Client: The target is a PadR family transcriptional regulator.

Target sequence: MAGSARRLPGVAKKEAADEGVHGASTGDGDDLPALPATSWAVLGLLSFGEELSGYDLKKWSDWSLRFFYWSPSFSQIYSELKRLEKAGFASSRLVAQGTGTRDKRVYRITDEGMTAVRRWAREAPVDPPVLKHGPMLRLWLGHLLEPDQMREVLARHREFAEKMRRRAVADVEGSKDEAAWAYPTLTLKWAERYYASERDLADAMLSDIEELERGKGA

Starting minibinder: MTKQEKFEKMSPPKIFMLALKYRREHGDGTMEELHAFIKEEYSKEDTEQAKIMLSFDFKDFLELLAFFDQ

Backbone model:
């Protein structure tokens, strides 16, 4: 059940999820429920129709959404599930796991939740991507690093990007024949192209740093 | 190919999907039963991942799952 849970560079996901959803649905008669974008993401995972524990949702997020959107903590997953249950969009039940084992709580999307997430997907404005790029921040702050340190930052990023590219290739191969996963498979194909580009950009920046250092005598 | 290289070629989300399929169709079962189910599903494919999964014994399967949790 485990994924390759390598952390993305340096930035915890802390984007204010509410801002992209807030007020964005005006003009549709009834406004969409005022949920954070991360609540909609969790409801979206449930919309595939499976009954899932918080552990299942954490792992699925780490193995899929992390490529392009979000890698939540367990605490965030459970907070989002609590919010969704309060809104009537998810329901839960305890599943006994035998003597001496803690009961497992599993969650399922409700009919109301399905209607809401379908409406959100179709009608909410789509936020533009926000690039939080740790290696680029360090390059922007490059005056605080020795040149060898900066090269190491980019070399590690190149390595990370190539690992993510290879992971996306493997995941496409694993999911390509599953009709229910046709759209997730397309996001994995995008991820391969994206991380190939990140790898190539890291190489380009290493060349730019070499040129800067030669030209300036820095 | 080393065992780690084999593990790196496997797809956690596909194995997750197959585990969910098993639970839906058969309820909770043993890890041995899950492994057998997953091997049977991969046996229907002619892919590198299938060849790797079919080569794993139960100990290898458990090590793979532990590798995914890292």
């Amino acid at each position: 059940m485990a994924g390759s849970a390598r952390r993305l560079p340096g930035v915890a996901k802390k984007e204010a999820a509410d801002e992209g959803v807030h007020g964005a649905s005006t003009g549709d008669g009834d406004d969409l429920p005022a949920l954070p974008a991360t609540s909609w993401a969790v409801l979206g995972l449930l919309s595939f129709g499976e009954e899932l524990s918080g552990y299942d949702l954490k792992k699925w997020s780490d193995w899929s959404l992390r490529f392009f959107y979000w890698s939540p903590s367990f605490s965030q997953i459970y907070s989002e599930l609590k919010r969704l249950e309060k809104a009537g969009f998810a329901s839960s039940r305890l599943v006994a796991q035998g003597t001496g084992t803690r009961d497992k709580r599993v969650y399922r999307i409700t009919d109301e939740g399905m209607t809401a997430v379908r409406r959100w997907a179709r009608e909410a404005p789509v936020d533009p991507p926000v690039l939080k790029h740790g290696p680029m921040l360090r390059l922007w702050l490059g005056h605080l690093l020795e040149p060898d340190q900066m090269r190491e930052v980019l070399a590690r990023h190149r390595e990370f990007a190539e690992k993510m590219r290879r992971r996306a290739v493997a995941d496409v191969e694993g999911s390509k024949d599953e009709a229910a996963w046709a759209y997730p498979t397309l996001t994995l194909k995008w991820a391969e192209r994206y991380y190939a580009s990140e790898r190539d950009l890291a190489d380009a920046m290493l060349s730019d740093i070499e040129e800067l250092e030669r030209g300036k005598g820095a | 190919m080393t065992k780690q290289e084999k593990f790196e070629k496997m797809s956690p989300p596909k194995i997750f999907m197959l585990a969910l399929k098993y639970r839906r169709e058969h309820g909770d079962g043993t890890m041995e039963e899950l492994h057998a189910f997953i091997k049977e599903e991969y046996s229907k494919e002619d892919t590198e991942q299938a060849k790797i999964m079919l080569s794993f014994d139960f100990k290898d399967f458990l090590e793979l799952l532990a590798f995914f949790d890292q």

Consultant: All structures and outcomes here are computed predictions, so real binding may differ.

Client: What comes of changing the binder's arginine 23 to tyrosine, arginine 24 to isoleucine and phenylalanine 68 to glutamine?

Consultant: This variant scores far below the starting design, which remains our reference. The arginines, on helix 2, originally form salt bridges with the target's Asp56 and Glu50, while Phe68 has no stable partner. Losing those bridges may matter, but the variant cannot be placed reliably, and no single mutation can be blamed.

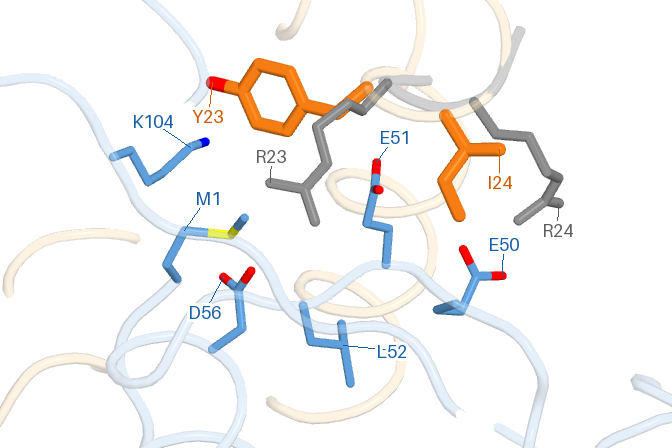
Arginine 23 to tyrosine and arginine 24 to isoleucine, overlaid on the earlier pose near target Glu50 and Asp56, with old side chains gray, new ones orange and target residues blue. Each close-up shows one of several predicted models, with close polar atoms joined by dashes; the text goes by what most predictions agree on, which may be fewer bonds.

Client: And lysine 9 to isoleucine, proline 13 to asparagine and aspartate 57 to threonine?

Consultant: This is expected to be a much stronger binder and becomes the reference. On helix 2, Asn13 gives up proline's contact with the target's Trp63 but adds a backbone hydrogen bond to its Asp171. Proline lacks the necessary amide hydrogen, which suggests an explanation, though the mutations are not separated. Position 9 still grazes the target and 57 has no steady partner. Elsewhere, binder Glu8, Phe16 and Phe68 gain contacts with target Arg166, Trp181 and Trp63, respectively.

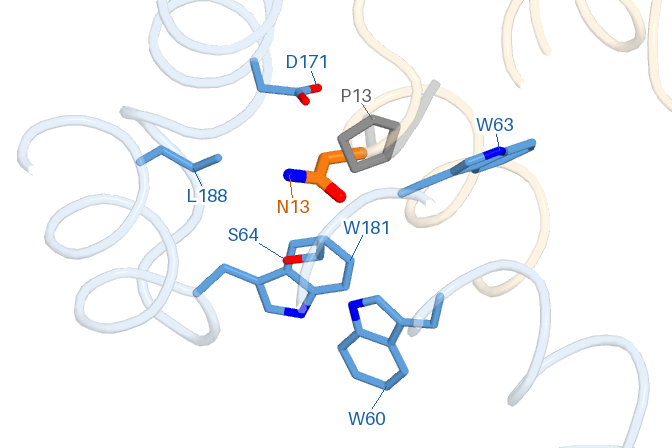
Proline 13 to asparagine, near target Trp63, Asp171 and Trp181.

Client: What about methionine 10 to isoleucine, phenylalanine 16 to valine and leucine 20 to histidine?

Consultant: They are predicted to be tolerated, but are not carried forward. Val16 still meets the target's Trp60, Trp63 and Trp181, so a smaller nonpolar side chain seems adequate. His20 keeps leucine's contacts with target Glu50 and Leu52 and adds Trp60, while position 10 stays peripheral.

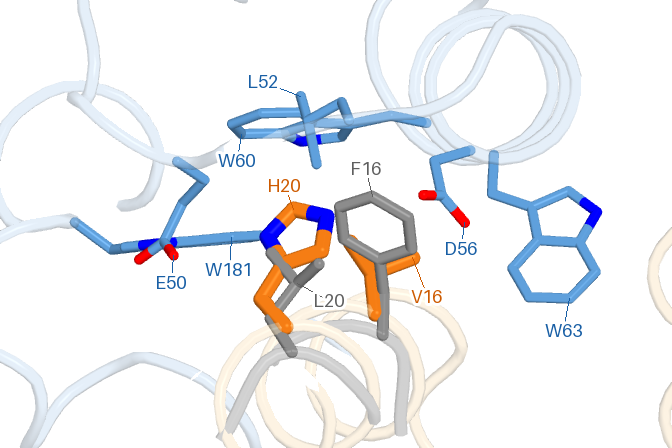
Phenylalanine 16 to valine and leucine 20 to histidine, with target Leu52, Trp60, Trp63 and Trp181.

Client: How does glutamate 45 to lysine fare?

Consultant: It is predicted to be advantageous and joins the reference. This loop position has no steady partner as glutamate, but as lysine it forms a salt bridge with the target's Asp177. Binder Lys14 also gains one with target Glu178. The charge reversal plausibly suits this acidic target loop.

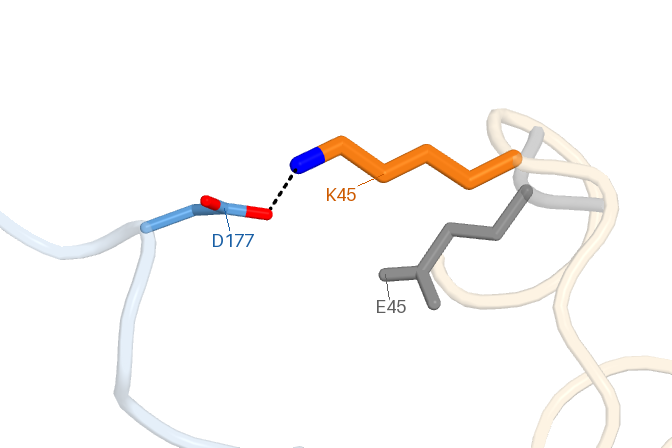
Glutamate 45 to lysine, beside target Asp177.

Client: Then lysine 45 to serine?

Consultant: It scores level with the reference, which keeps Lys45. The bridge to target Asp177 disappears at no evident cost, so the earlier gain may owe more to removing a repelled glutamate than to forming an ion pair.

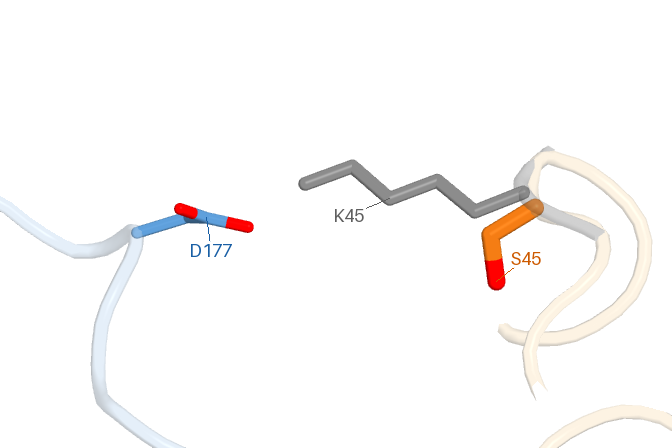
Lysine 45 to serine, beside target Asp177.

Client: What does arginine 23 to glutamine do?

Consultant: Predicted binding is about the same, and the reference stands. Glutamine keeps the hydrogen bond to the target's Glu51 backbone. It loses the salt bridge to target Asp56 but also removes a positive charge near target Lys104, and these effects may cancel.

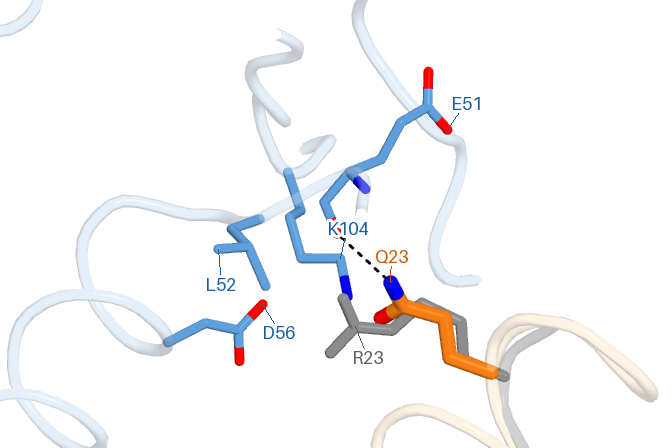
Arginine 23 to glutamine, among target Glu51, Asp56 and Lys104.

Client: And glutamate 8 to aspartate, isoleucine 9 to leucine and serine 11 to alanine?

Consultant: Together they are predicted to destabilize the complex, and are dropped. Ala11, in the loop before helix 2, lacks the hydroxyl that hydrogen-bonds to the target's Asp171. The shorter Asp8 loses its salt bridge with target Arg166, while position 9 remains marginal. Either lost interaction could contribute.

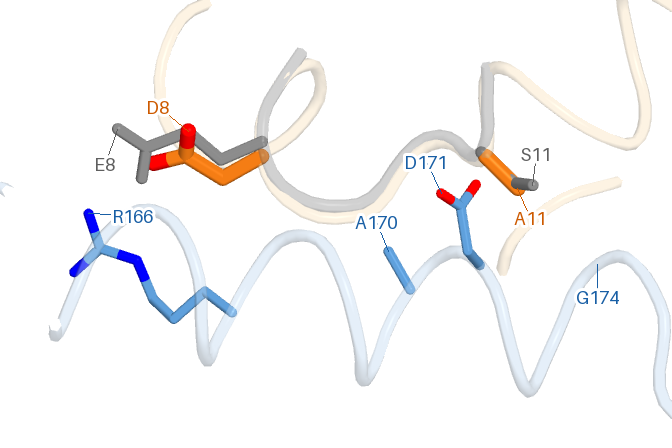
Serine 11 to alanine and glutamate 8 to aspartate, near target Arg166 and Asp171.

Client: How about glutamate 8 to tyrosine, aspartate 28 to glutamine and glutamine 49 to leucine?

Consultant: This variant scores on a par with the reference and is not adopted. Tyr8, on helix 1, trades its salt bridge for packing against the target's Lys163 and Arg166. Gln28 replaces a salt bridge to target Lys104 with a hydrogen bond, and Leu49 loses the hydrogen bond to the target's Ala170 backbone.

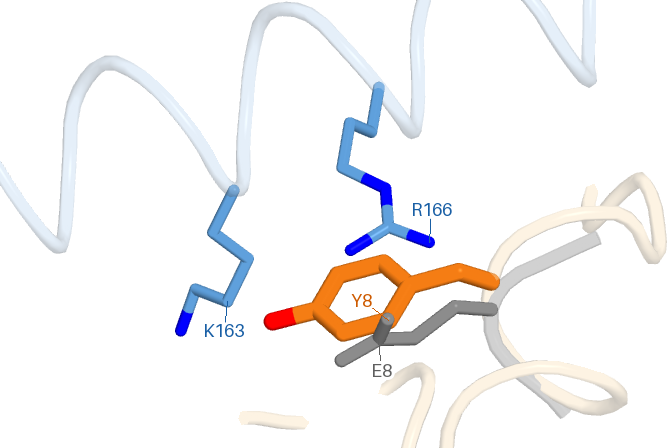
Glutamate 8 to tyrosine, with target Lys163 and Arg166.

Client: What about glutamate 8 to tryptophan alone?

Consultant: It is predicted to be tolerated, leaving the reference unchanged. The ring lies against the target's Lys163, Arg166 and Arg167, whose long, positive side chains can suit aromatics. The salt bridge thus seems replaceable, which points tentatively to Ala11 as the problem in the variant containing it.

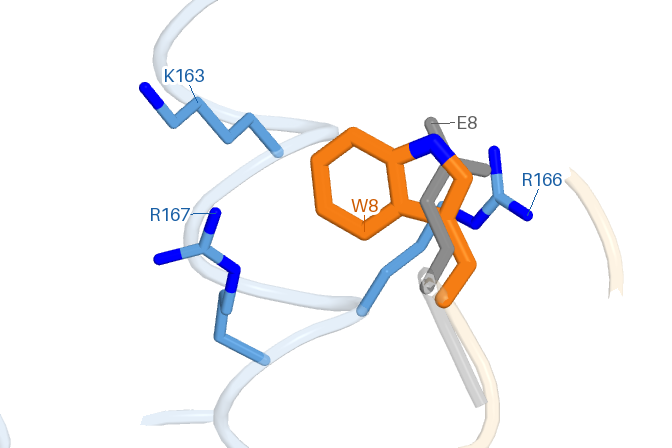
Glutamate 8 to tryptophan, with target Lys163, Arg166 and Arg167.

Client: And phenylalanine 16 to tyrosine?

Consultant: That is expected to be a much weaker binder, so Phe16 stays. Tyrosine gains a hydrogen bond to the target's Asp56 backbone but loses contact with its Trp63, and binder Asp69 loses its hydrogen bond to that tryptophan. The added hydroxyl may pull the ring out of a snug nonpolar site.

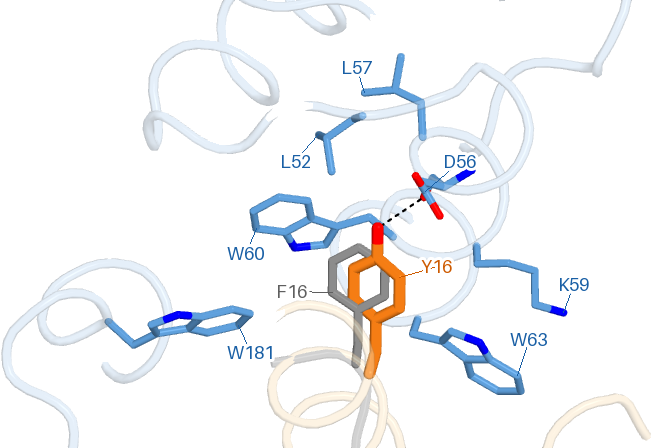
Phenylalanine 16 to tyrosine, among target Asp56, Trp60 and Trp63.

Client: What follows from proline 12 to alanine, aspartate 28 to asparagine and phenylalanine 68 to leucine?

Consultant: The variant scores about even with the reference, which is retained. Ala12 and Leu68 both maintain contact with the target's Trp63, suggesting that smaller nonpolar groups suffice. Asn28 exchanges the bridge to target Lys104 for a hydrogen bond to the target's Ala96 backbone.

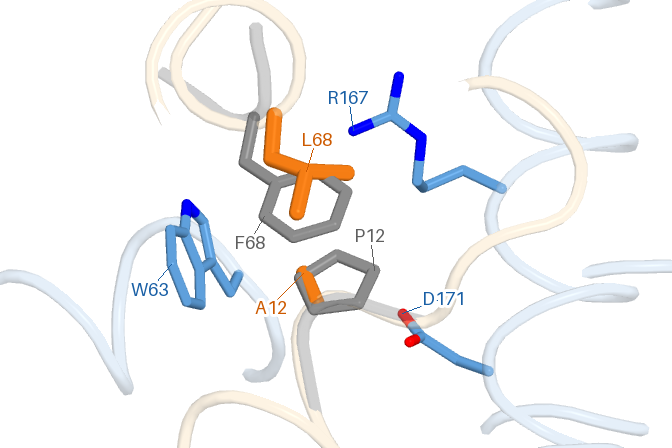
Proline 12 to alanine and phenylalanine 68 to leucine, near target Trp63, Arg167 and Asp171.

Client: How does arginine 24 to tyrosine do?

Consultant: It scores below the reference and is set aside. Arginine rests against the target's Glu50 and pairs with its charge, whereas tyrosine finds no lasting contact. That ion pair probably helps secure this part of helix 2.

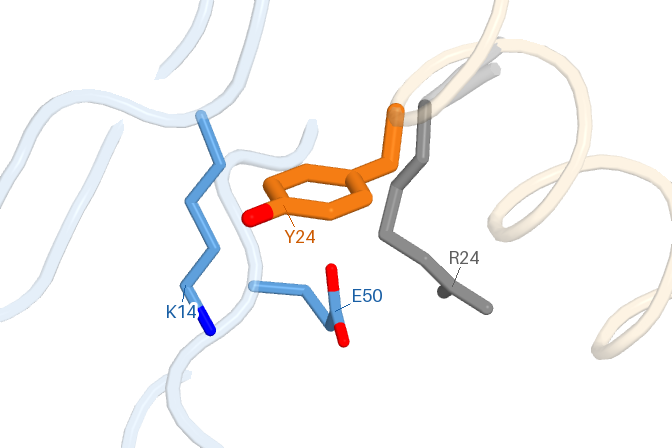
Arginine 24 to tyrosine, near target Lys14 and Glu50.

Client: And serine 11 to aspartate?

Consultant: This mutation is predicted to be severely damaging, so Ser11 stays. Serine hydrogen-bonds to the target's Asp171, and aspartate would bring a second negative charge beside it. Repulsion is a reasonable inference, although the variant has no trustworthy bound arrangement to inspect.

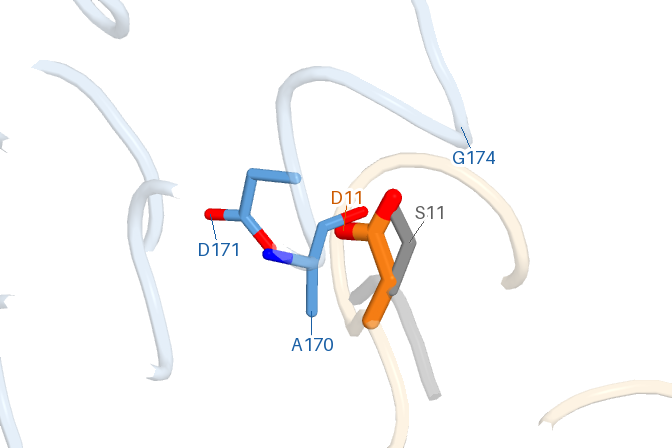
Serine 11 to aspartate, with target Ala170, Asp171 and Gly174.

Client: What about phenylalanine 16 to histidine?

Consultant: It is predicted to destabilize the complex greatly and is not kept. Histidine hydrogen-bonds to the target's Asp56 but loses contact with its Trp60, and binder Asp69 again loses its bond to target Trp63. Taken with tyrosine and valine, this suggests that nonpolar character matters more here than an aromatic ring.

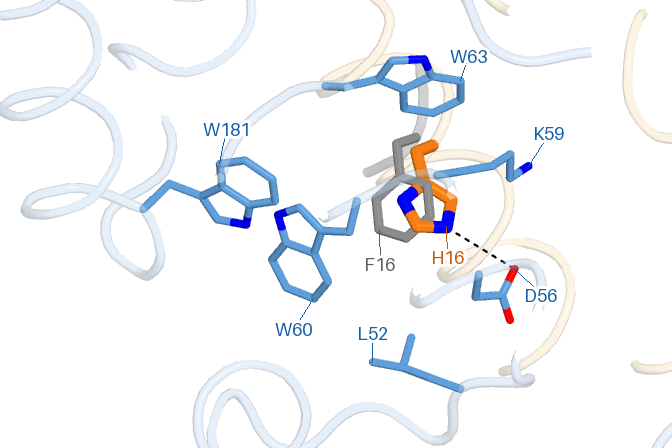
Phenylalanine 16 to histidine, among target Asp56, Trp60 and Trp63.

Client: And asparagine 13 to valine, methionine 17 to arginine and aspartate 69 to glutamate?

Consultant: The combination is expected to be a weaker binder, and the reference holds. Val13 loses the backbone and side-chain hydrogen bonds to the target's Asp171. Glu69 keeps the bridge to target Lys59 but loses the bond to Trp63. These losses may outweigh Arg17's new salt bridge with target Glu178, though individual effects are unresolved.

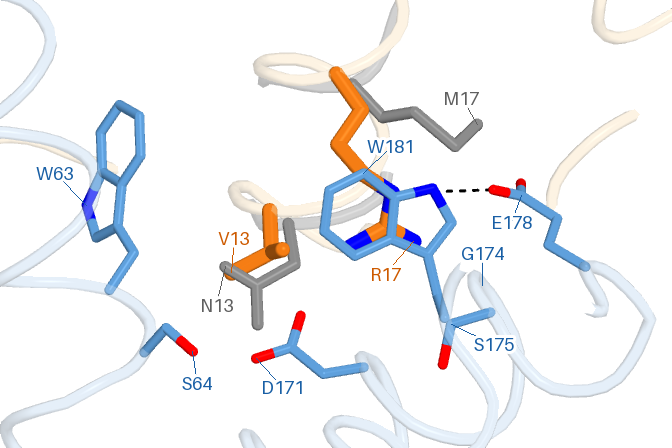
Asparagine 13 to valine and methionine 17 to arginine, near target Trp63, Asp171, Glu178 and Trp181.

Client: Which design comes out best overall?

Consultant: The one carrying lysine 9 to isoleucine, proline 13 to asparagine, glutamate 45 to lysine and aspartate 57 to threonine. It scores far above the start, with a confidently predicted interface.

Its sequence: MTKQEKFEIMSPNKIFMLALKYRREHGDGTMEELHAFIKEEYSKKDTEQAKIMLSFTFKDFLELLAFFDQ

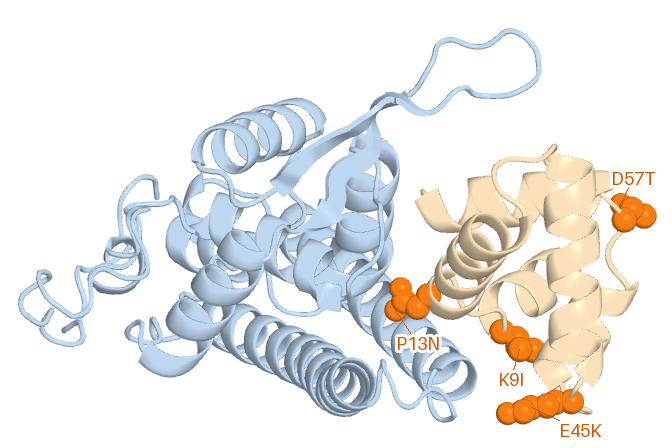
The final complex, with the target pale blue, the binder pale orange and side chains differing from the start as orange spheres.

Client: So what does this target want from a binder?

Consultant: The predictions favor an interface built on helix 2 and the loop before it. They favor neutral hydrogen-bond donors, Ser11 and Asn13, facing the target's Asp171, a nonpolar residue at 16 against its Trp60 and Trp63, and Arg24 paired with its Glu50. Lysine or serine suits binder position 45, and positions 8, 12, 20, 23, 28 and 68 allow some variation. The predictions argue against negative charge at 11 or 45, polar rings at 16 and tyrosine at 24, and, less certainly, against proline or valine at 13.